Client: The target is EMBRYO SURROUNDING FACTOR 1-like protein 2 from Arabidopsis thaliana.

Target sequence: RCVGSTIGRSSKIYIPLCFHNNCIHPFKDDCWCCLAAGTKKDWCWLEKDFPDAKELCMKTCTRKI

Starting minibinder: SFKNFLANLRRPFDILASAVNEGKSELSIRQEIVILETMRAMARAGLKSAIEIGEAERGERFFRSLDRRIETMLSALRAELNN

The two are predicted to dock like this:
Amino acid sequence: RCVGSTIGRSSKIYIPLCFHNNCIHPFKDDCWCCLAAGTKKDWCWLEKDFPDAKELCMKTCTRKI
Amino acid sequence: SFKNFLANLRRPFDILASAVNEGKSELSIRQEIVILETMRAMARAGLKSAIEIGEAERGERFFRSLDRRIETMLSALRAELNN
Repeated sequence: RCVGSTIGRSSKIYIPLCFHNNCIHPFKDDCWCCLAAGTKKDWCWLEKDFPDAKELCMKTCTRKI
Repeated sequence: SFKNFLANLRRPFDILASAVNEGKSELSIRQEIVILETMRAMARAGLKSAIEIGEAERGERFFRSLDRRIETMLSALRAELNN
């Protein structure tokens, strides 16, 4: 599995690191959250606090490993 | 809403799980592990919040199932990493 993934076949599935969700507390606001954050607490940006939350997530969450 | 949180957490997990199981993931094993650990942390935080809003039973059912699936995948990926 791992060996074949480096050959660059067009059939690879892109896995977005940023996703839109409802914030955890209390599940009512729109957020963009980073899947590469690990156990860090600042894994989501609220859209109401950050109008560019999607761009902030994509910029920040691209290369954590 | 609580229902939307569940759906929006499950969706990226299902995409990752399918990609890994089919050998189509563009990510390294280490990246897959970090993502699963993040999802597990989000699920555990979500369960705490579910309890606070009176959805403990639904939260326990959903997050326990998801945590089990994540742990199974983590175990397999960590074993591959050490080989």

Consultant: All structures and outcomes here are computed rather than measured, with each effect judged by how a prediction model scores the interface.

Client: What do the binder replacements N4T, K24Q and I53V do together?

Consultant: The score is about level, so the start remains the working design. In the binder's opening loop, T4 rests against target N22, which asparagine only grazed. Loop residue Q24 keeps lysine's backbone pairing with target I13, and V53 in helix 2 still meets target F27. Largely preserved contacts may explain the tie.

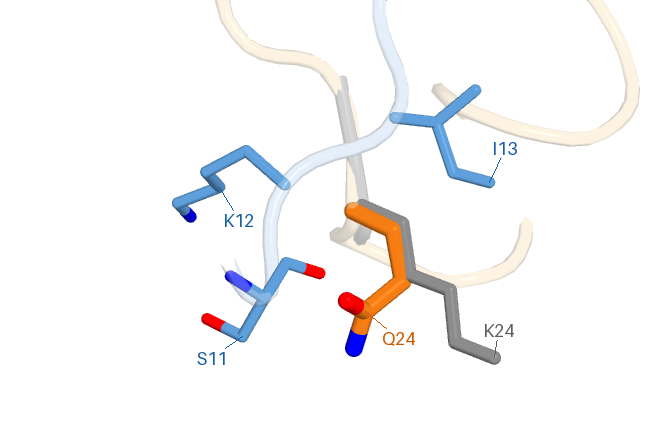
K24Q beside target S11, K12 and I13, with the old side chain gray, the new one orange and target residues blue. The close-ups each come from a single predicted structure, whose polar contacts are dashed; the text counts only contacts that most of the models share.

Client: What about I15W, L16F and T38I?

Consultant: This variant is far less likely to bind, by the model, which cannot place it reliably. In helix 1, binder I15 only brushed target I13, while binder L16 lay against target I15. In helix 2, T38 hydrogen-bonded to the backbone of target L35 and G38. Isoleucine lacks that hydroxyl and the new rings may crowd the interface, but these possible causes cannot be separated.

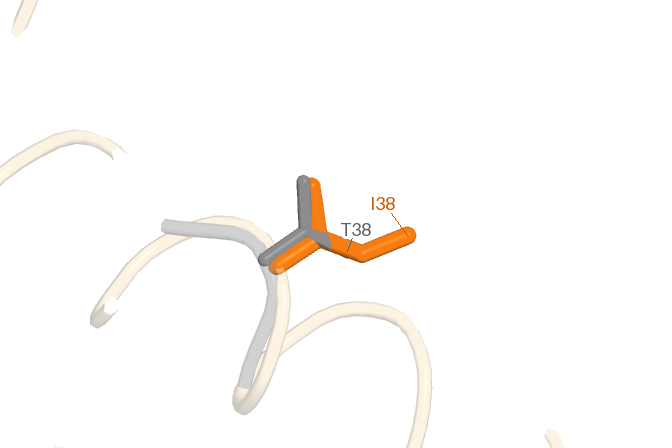
T38I, with the earlier binder overlaid on the new pose.

Client: And A45V with E57K?

Consultant: By the model, binding is about as likely as before. Valine at 45 in helix 2 touches target I24 and W43 just as alanine does, so there seems to be room for a little more bulk. Position 57 in helix 3 stays off the interface. Neither replacement is kept.

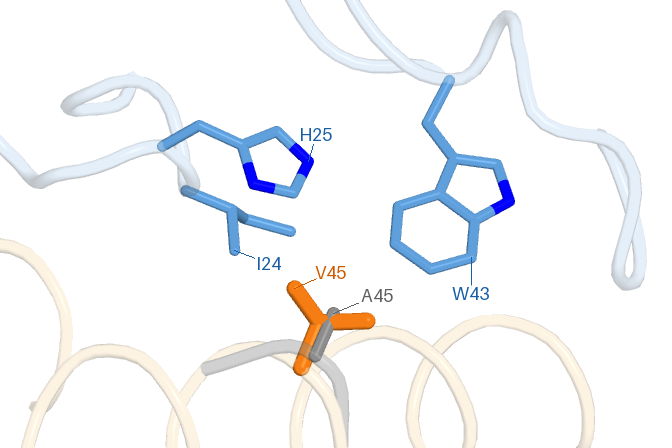
A45V with target I24, H25 and W43.

Client: How do K24R, E26D and Q31E fare?

Consultant: The variant is superior by the score and becomes the working design. Binder R24 retains the backbone pairing with target I13 and adds a hydrogen bond to the backbone of target S11. At binder loop position 26, contacts with target Y14 and I15 give way to a bond from its backbone to target R63. In helix 2, Q31 leaned on target I65, whereas E31 forms a salt bridge with target R63. Charge pairing and arginine's extra hydrogen bonding plausibly help, though no replacement is isolated.

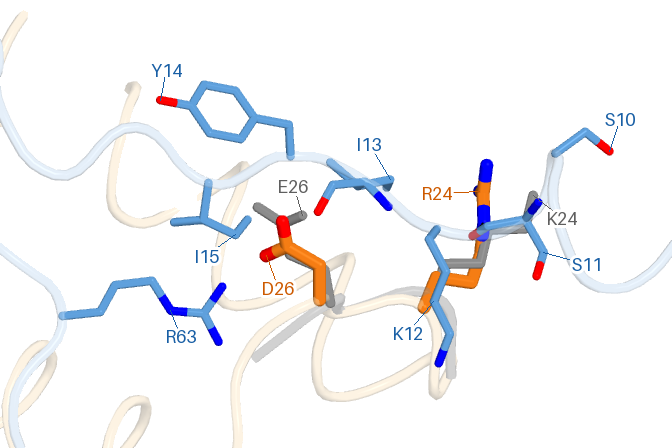
E26D and K24R with target S10 through I15 and R63.

Client: What happens with F2W and R24F?

Consultant: Binding becomes much less likely, by the model, and no dependable arrangement emerges. F2, in the binder's opening loop, sat against target F27, while R24 held target S11 and I13. Phenylalanine cannot supply arginine's side-chain hydrogen bond, which may matter, although the larger ring at position 2 could also be responsible.

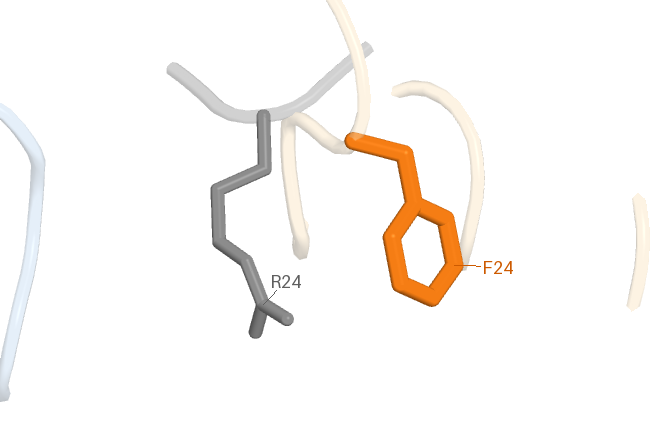
R24F, with the previous binder superimposed on the new pose.

Client: Suppose the replacements are N4T, F5Y and I35V.

Consultant: They leave the score essentially unchanged and are not carried forward. Binder T4 again meets target N22. In the same loop, Y5 keeps most of phenylalanine's neighbors, including target I24 and F27. The shorter V35 in helix 2 reaches target L35 but no longer L17. Small gains and losses may cancel.

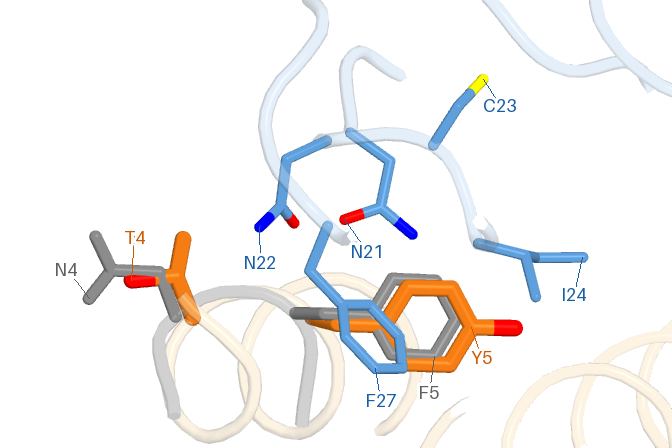
F5Y and N4T with target N21, N22, C23, I24 and F27.

Client: What does R30Y do alone?

Consultant: It is inferior by the score, so R30 stays. Neither side chain at this helix 2 position contacts the target consistently. Elsewhere, binder L16 loses target I15 while binder R24 gains target G8. The contacts do not clearly explain the decline.

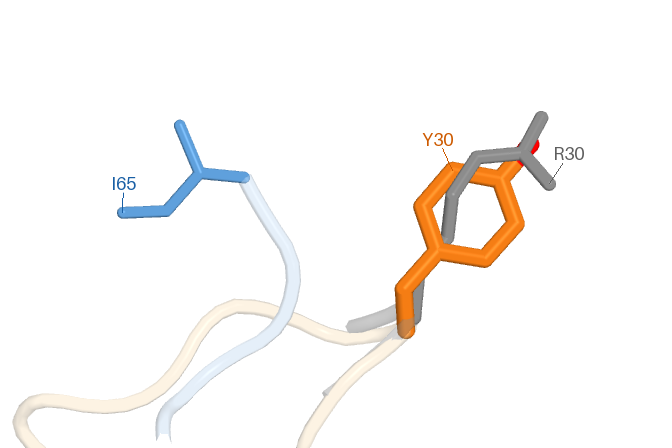
R30Y with target I65.

Client: And I29V with E57P?

Consultant: This pair makes the binder more likely to bind, by the model, and both enter the working design. Neither position, in helices 2 and 3 respectively, has a lasting target contact before or after. Binder N8 gains hydrogen bonds to target N21 and N22, and binder L9 meets target F19. Any benefit is presumably indirect, perhaps through how the helices settle.

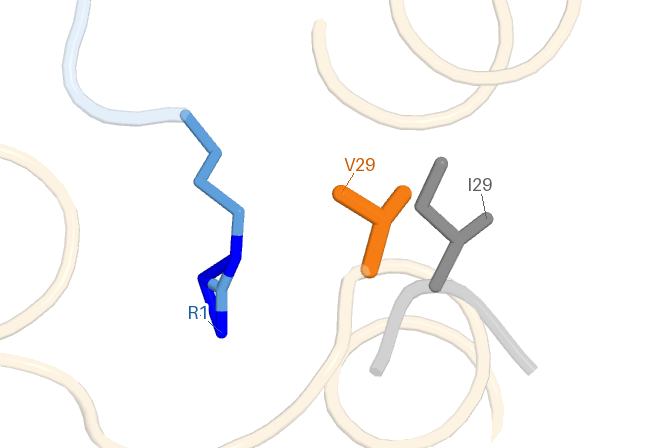
I29V with target R1.

Client: How about I15E, N21K and A41S in the binder?

Consultant: By the score, that variant is inferior, and it is dropped. Binder I15 in the working design lies against target I15 and P16, which glutamate hardly reaches. Binder position 21, also in helix 1, stays out of contact, and S41 in helix 2 touches target W43 as alanine did. Making two nonpolar contact residues polar is a possible cause.

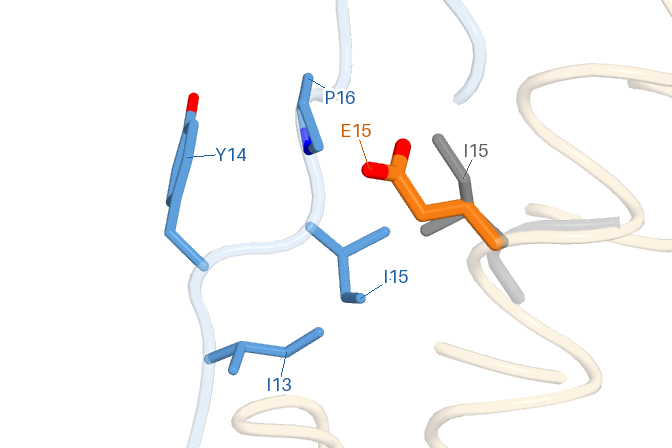
Binder I15E with target I13, Y14, I15 and P16.

Client: What about N4T by itself?

Consultant: It is neither superior nor inferior by the score, and N4 remains. Threonine still touches target N22 but gives up the hydrogen bond that asparagine now makes there, suggesting that this bond is dispensable.

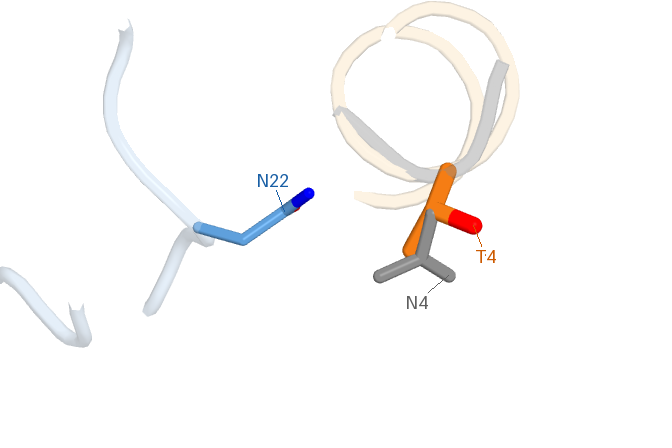
N4T with target N22.

Client: And A50M?

Consultant: The model finds binding about equally likely, so the working design stands. Both side chains at this helix 2 position contact target F27. With methionine, binder I53 loses target P26 and F27, so the longer side chain may simply take over from its neighbor.

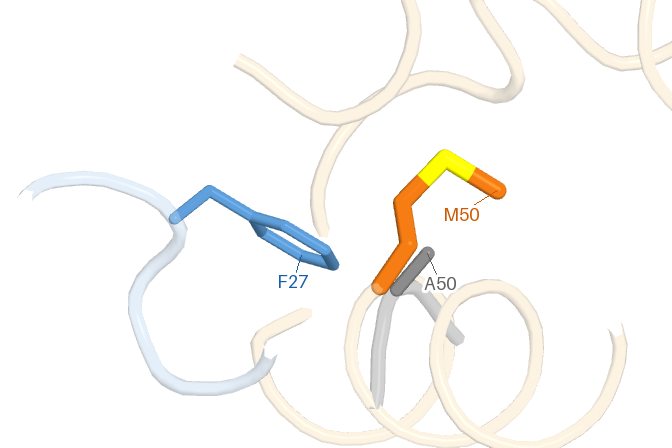
A50M with target F27.

Client: What comes of N4F, G23E and V34R?

Consultant: Together they are superior by the score, giving a new working design. In helix 2, R34 keeps valine's contact with target I65 and adds a hydrogen bond to the backbone of target A36, a natural partner for a long donor side chain. Binder position 4 moves from target N22 to W43, while loop position 23 still only skims target K12.

The binder also repositions: its first two residues let go of target F27, and its N8 bonds to target D29 and the backbone of H20. This variant alone cannot apportion the credit.

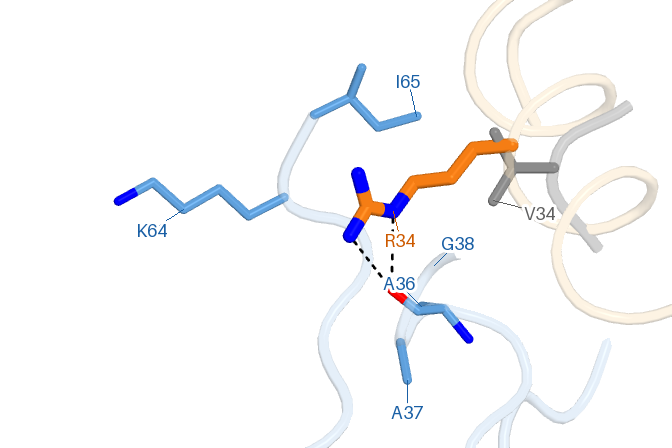
V34R with target A36, A37, G38, K64 and I65.

Client: How does the combination F5Y, F13A and A41S do?

Consultant: It is far inferior by the score, with no trustworthy placement on the target. Binder F5 lay along target N22, I24, H25 and P26, and binder A41 against target T39 and W43. F13 in helix 1 had no regular target partner, but its ring may support the binder's own fold. Losing that support, or adding a hydroxyl beside target W43, could be costly.

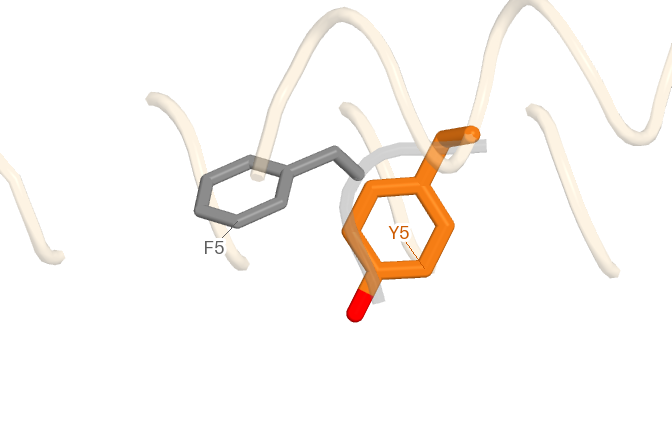
F5Y, with the earlier binder laid over the new pose.

Client: What if R34V restores the original valine?

Consultant: The binder is then far less likely to bind, by the model, so R34 stays. Valine still touches target I65 but cannot hydrogen-bond to target A36 through its side chain. The binder moves, and its N8 loses the bonds to target H20 and D29. This single reversal shows that arginine matters to the prediction in this design, probably by anchoring its orientation.

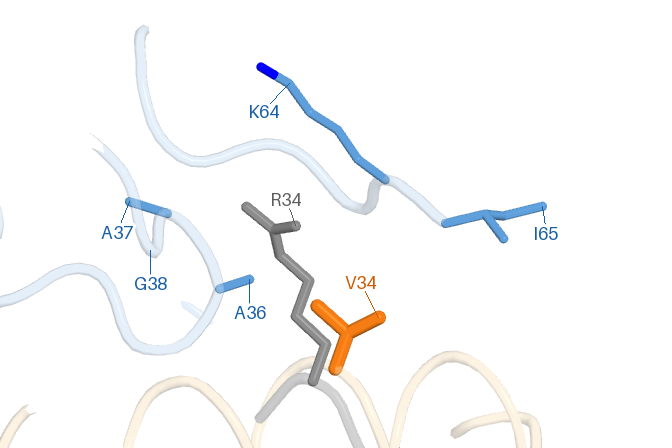
R34V with target A36, A37, G38, K64 and I65.

Client: And L27D?

Consultant: That replacement is greatly inferior by the score, and the binder's position becomes uncertain. L27, in the loop before helix 2, nestled against target I15 and R63. Aspartate might seem a match for that arginine, but the site apparently needs leucine's nonpolar bulk, and burying a charge beside isoleucine is generally unfavorable.

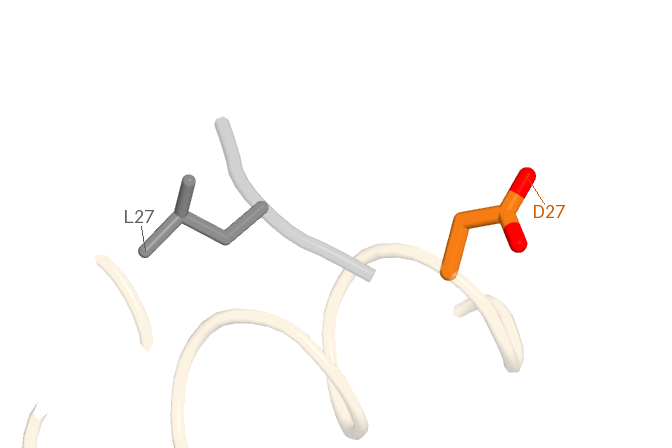
L27D, with the previous binder overlaid on the new pose.

Client: What about binder I15K, R24K and R34E?

Consultant: By the model, binding is much less likely, and no convincing complex forms. Binder I15 had only glancing contact with target Y14 and I15, whereas the two arginines bonded to the target backbone at S11 and A36. Glutamate cannot donate R34's hydrogen bond, making it a likely culprit given the valine result, though either lysine could contribute.

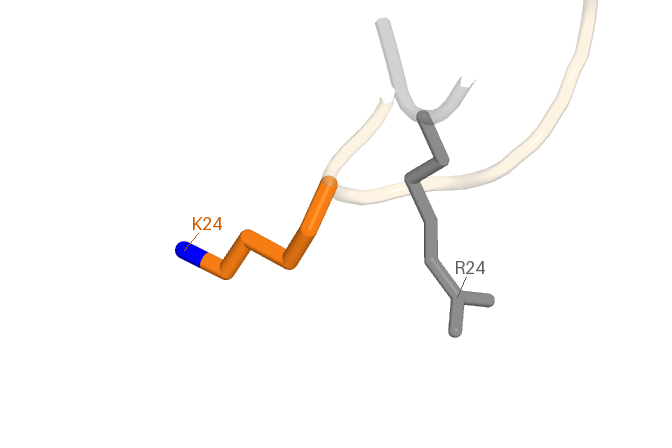
R24K, with the earlier binder superimposed on the new pose.

Client: What does F5Y do on its own?

Consultant: It is superior by the score and joins the working design. Tyrosine lies against the same target residues, N22, I24, H25 and P26, without phenylalanine's backbone pairing to N22, so the contacts do not account for the gain. The result does suggest that the earlier collapse with F13A and A41S involved one or both of those replacements.

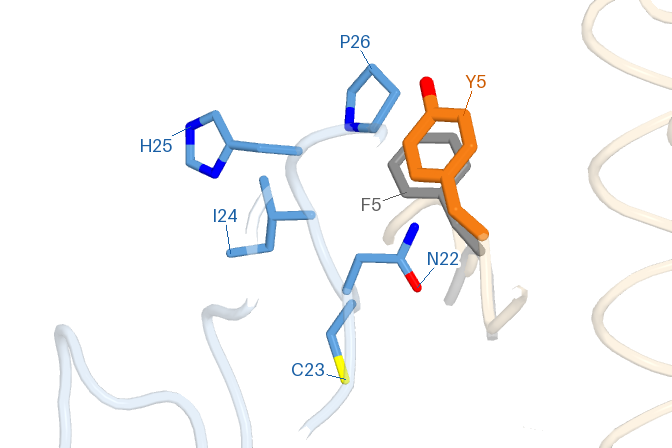
F5Y with target N22, C23, I24, H25 and P26.

Client: And R24V with S25E?

Consultant: The variant is far less likely to bind, by the model, which finds no reliable fit, and it is set aside. Binder R24 hydrogen-bonded to both the side chain and backbone of target S11, while its loop neighbor S25 only brushed target K12, I13 and I15. Valine's side chain cannot make those bonds, a plausible cause, although the new charge at 25 is not ruled out.

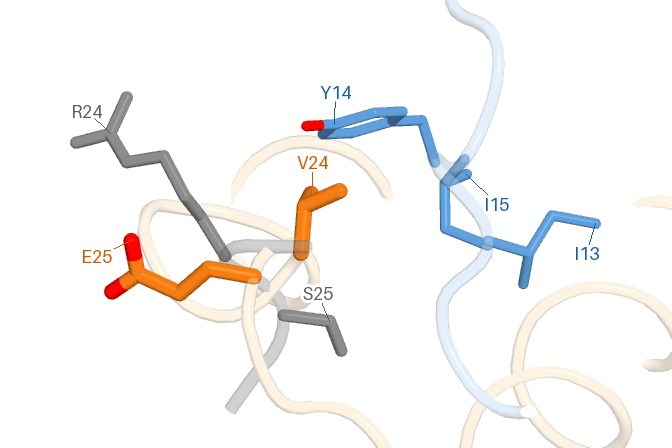
R24V and S25E with target I13, Y14 and I15, the previous binder overlaid on the new pose.

Client: Which design comes out best overall?

Consultant: The working design carrying N4F, F5Y, G23E, K24R, E26D, I29V, Q31E, V34R and E57P. It is far superior to the start by the score, and its interface is predicted with confidence.

Its sequence: SFKFYLANLRRPFDILASAVNEERSDLSVREEIRILETMRAMARAGLKSAIEIGEAPRGERFFRSLDRRIETMLSALRAELNN

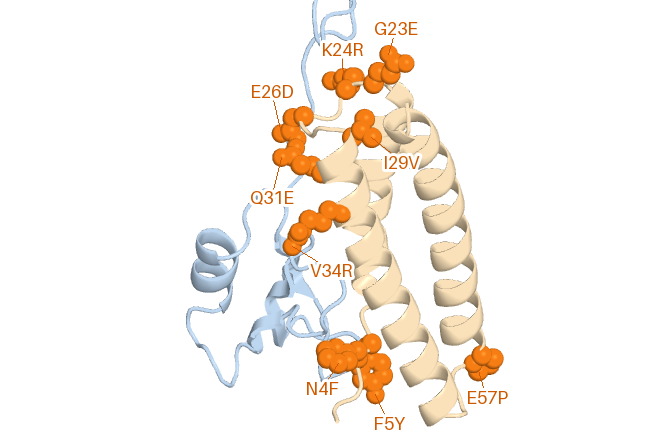
The whole final complex, with the target pale blue, the binder pale orange and side chains that differ from the start as orange spheres.

Client: So what does this target want from a binder?

Consultant: The predictions favor a nonpolar center flanked by polar anchors. Binder L9, P12, I35, M39, M42 and A45 cover the surface formed by target L17, F19, L35 and W43, though most of these positions are never varied. Binder L16, A19 and L27 cover target I13 and I15, with the clearest case for a hydrophobic side chain at 27.

Among the anchors, arginine at 34, reaching the backbone of target A36, has the most direct support. Grouped replacements also point to arginine at 24 for target S11, and to acidic residues at 26 and 31, the latter pairing with target R63. Binder N8 and T38 offer short polar side chains to the target backbone. Tyrosine is preferred at 5, beside target I24 through P26, although that advantage appears only in the repositioned binder.

The predictions argue against aspartate at 27 and valine at 34. Less directly, they discourage glutamate at 34, hydrophobic replacements at 24 or 38, and the combinations that put a charge at binder position 15 or remove the ring at 13. Extra bulk at 45 or 50 brings no evident benefit, and positions outside the interface still deserve care, since R30Y alone makes predicted binding less likely.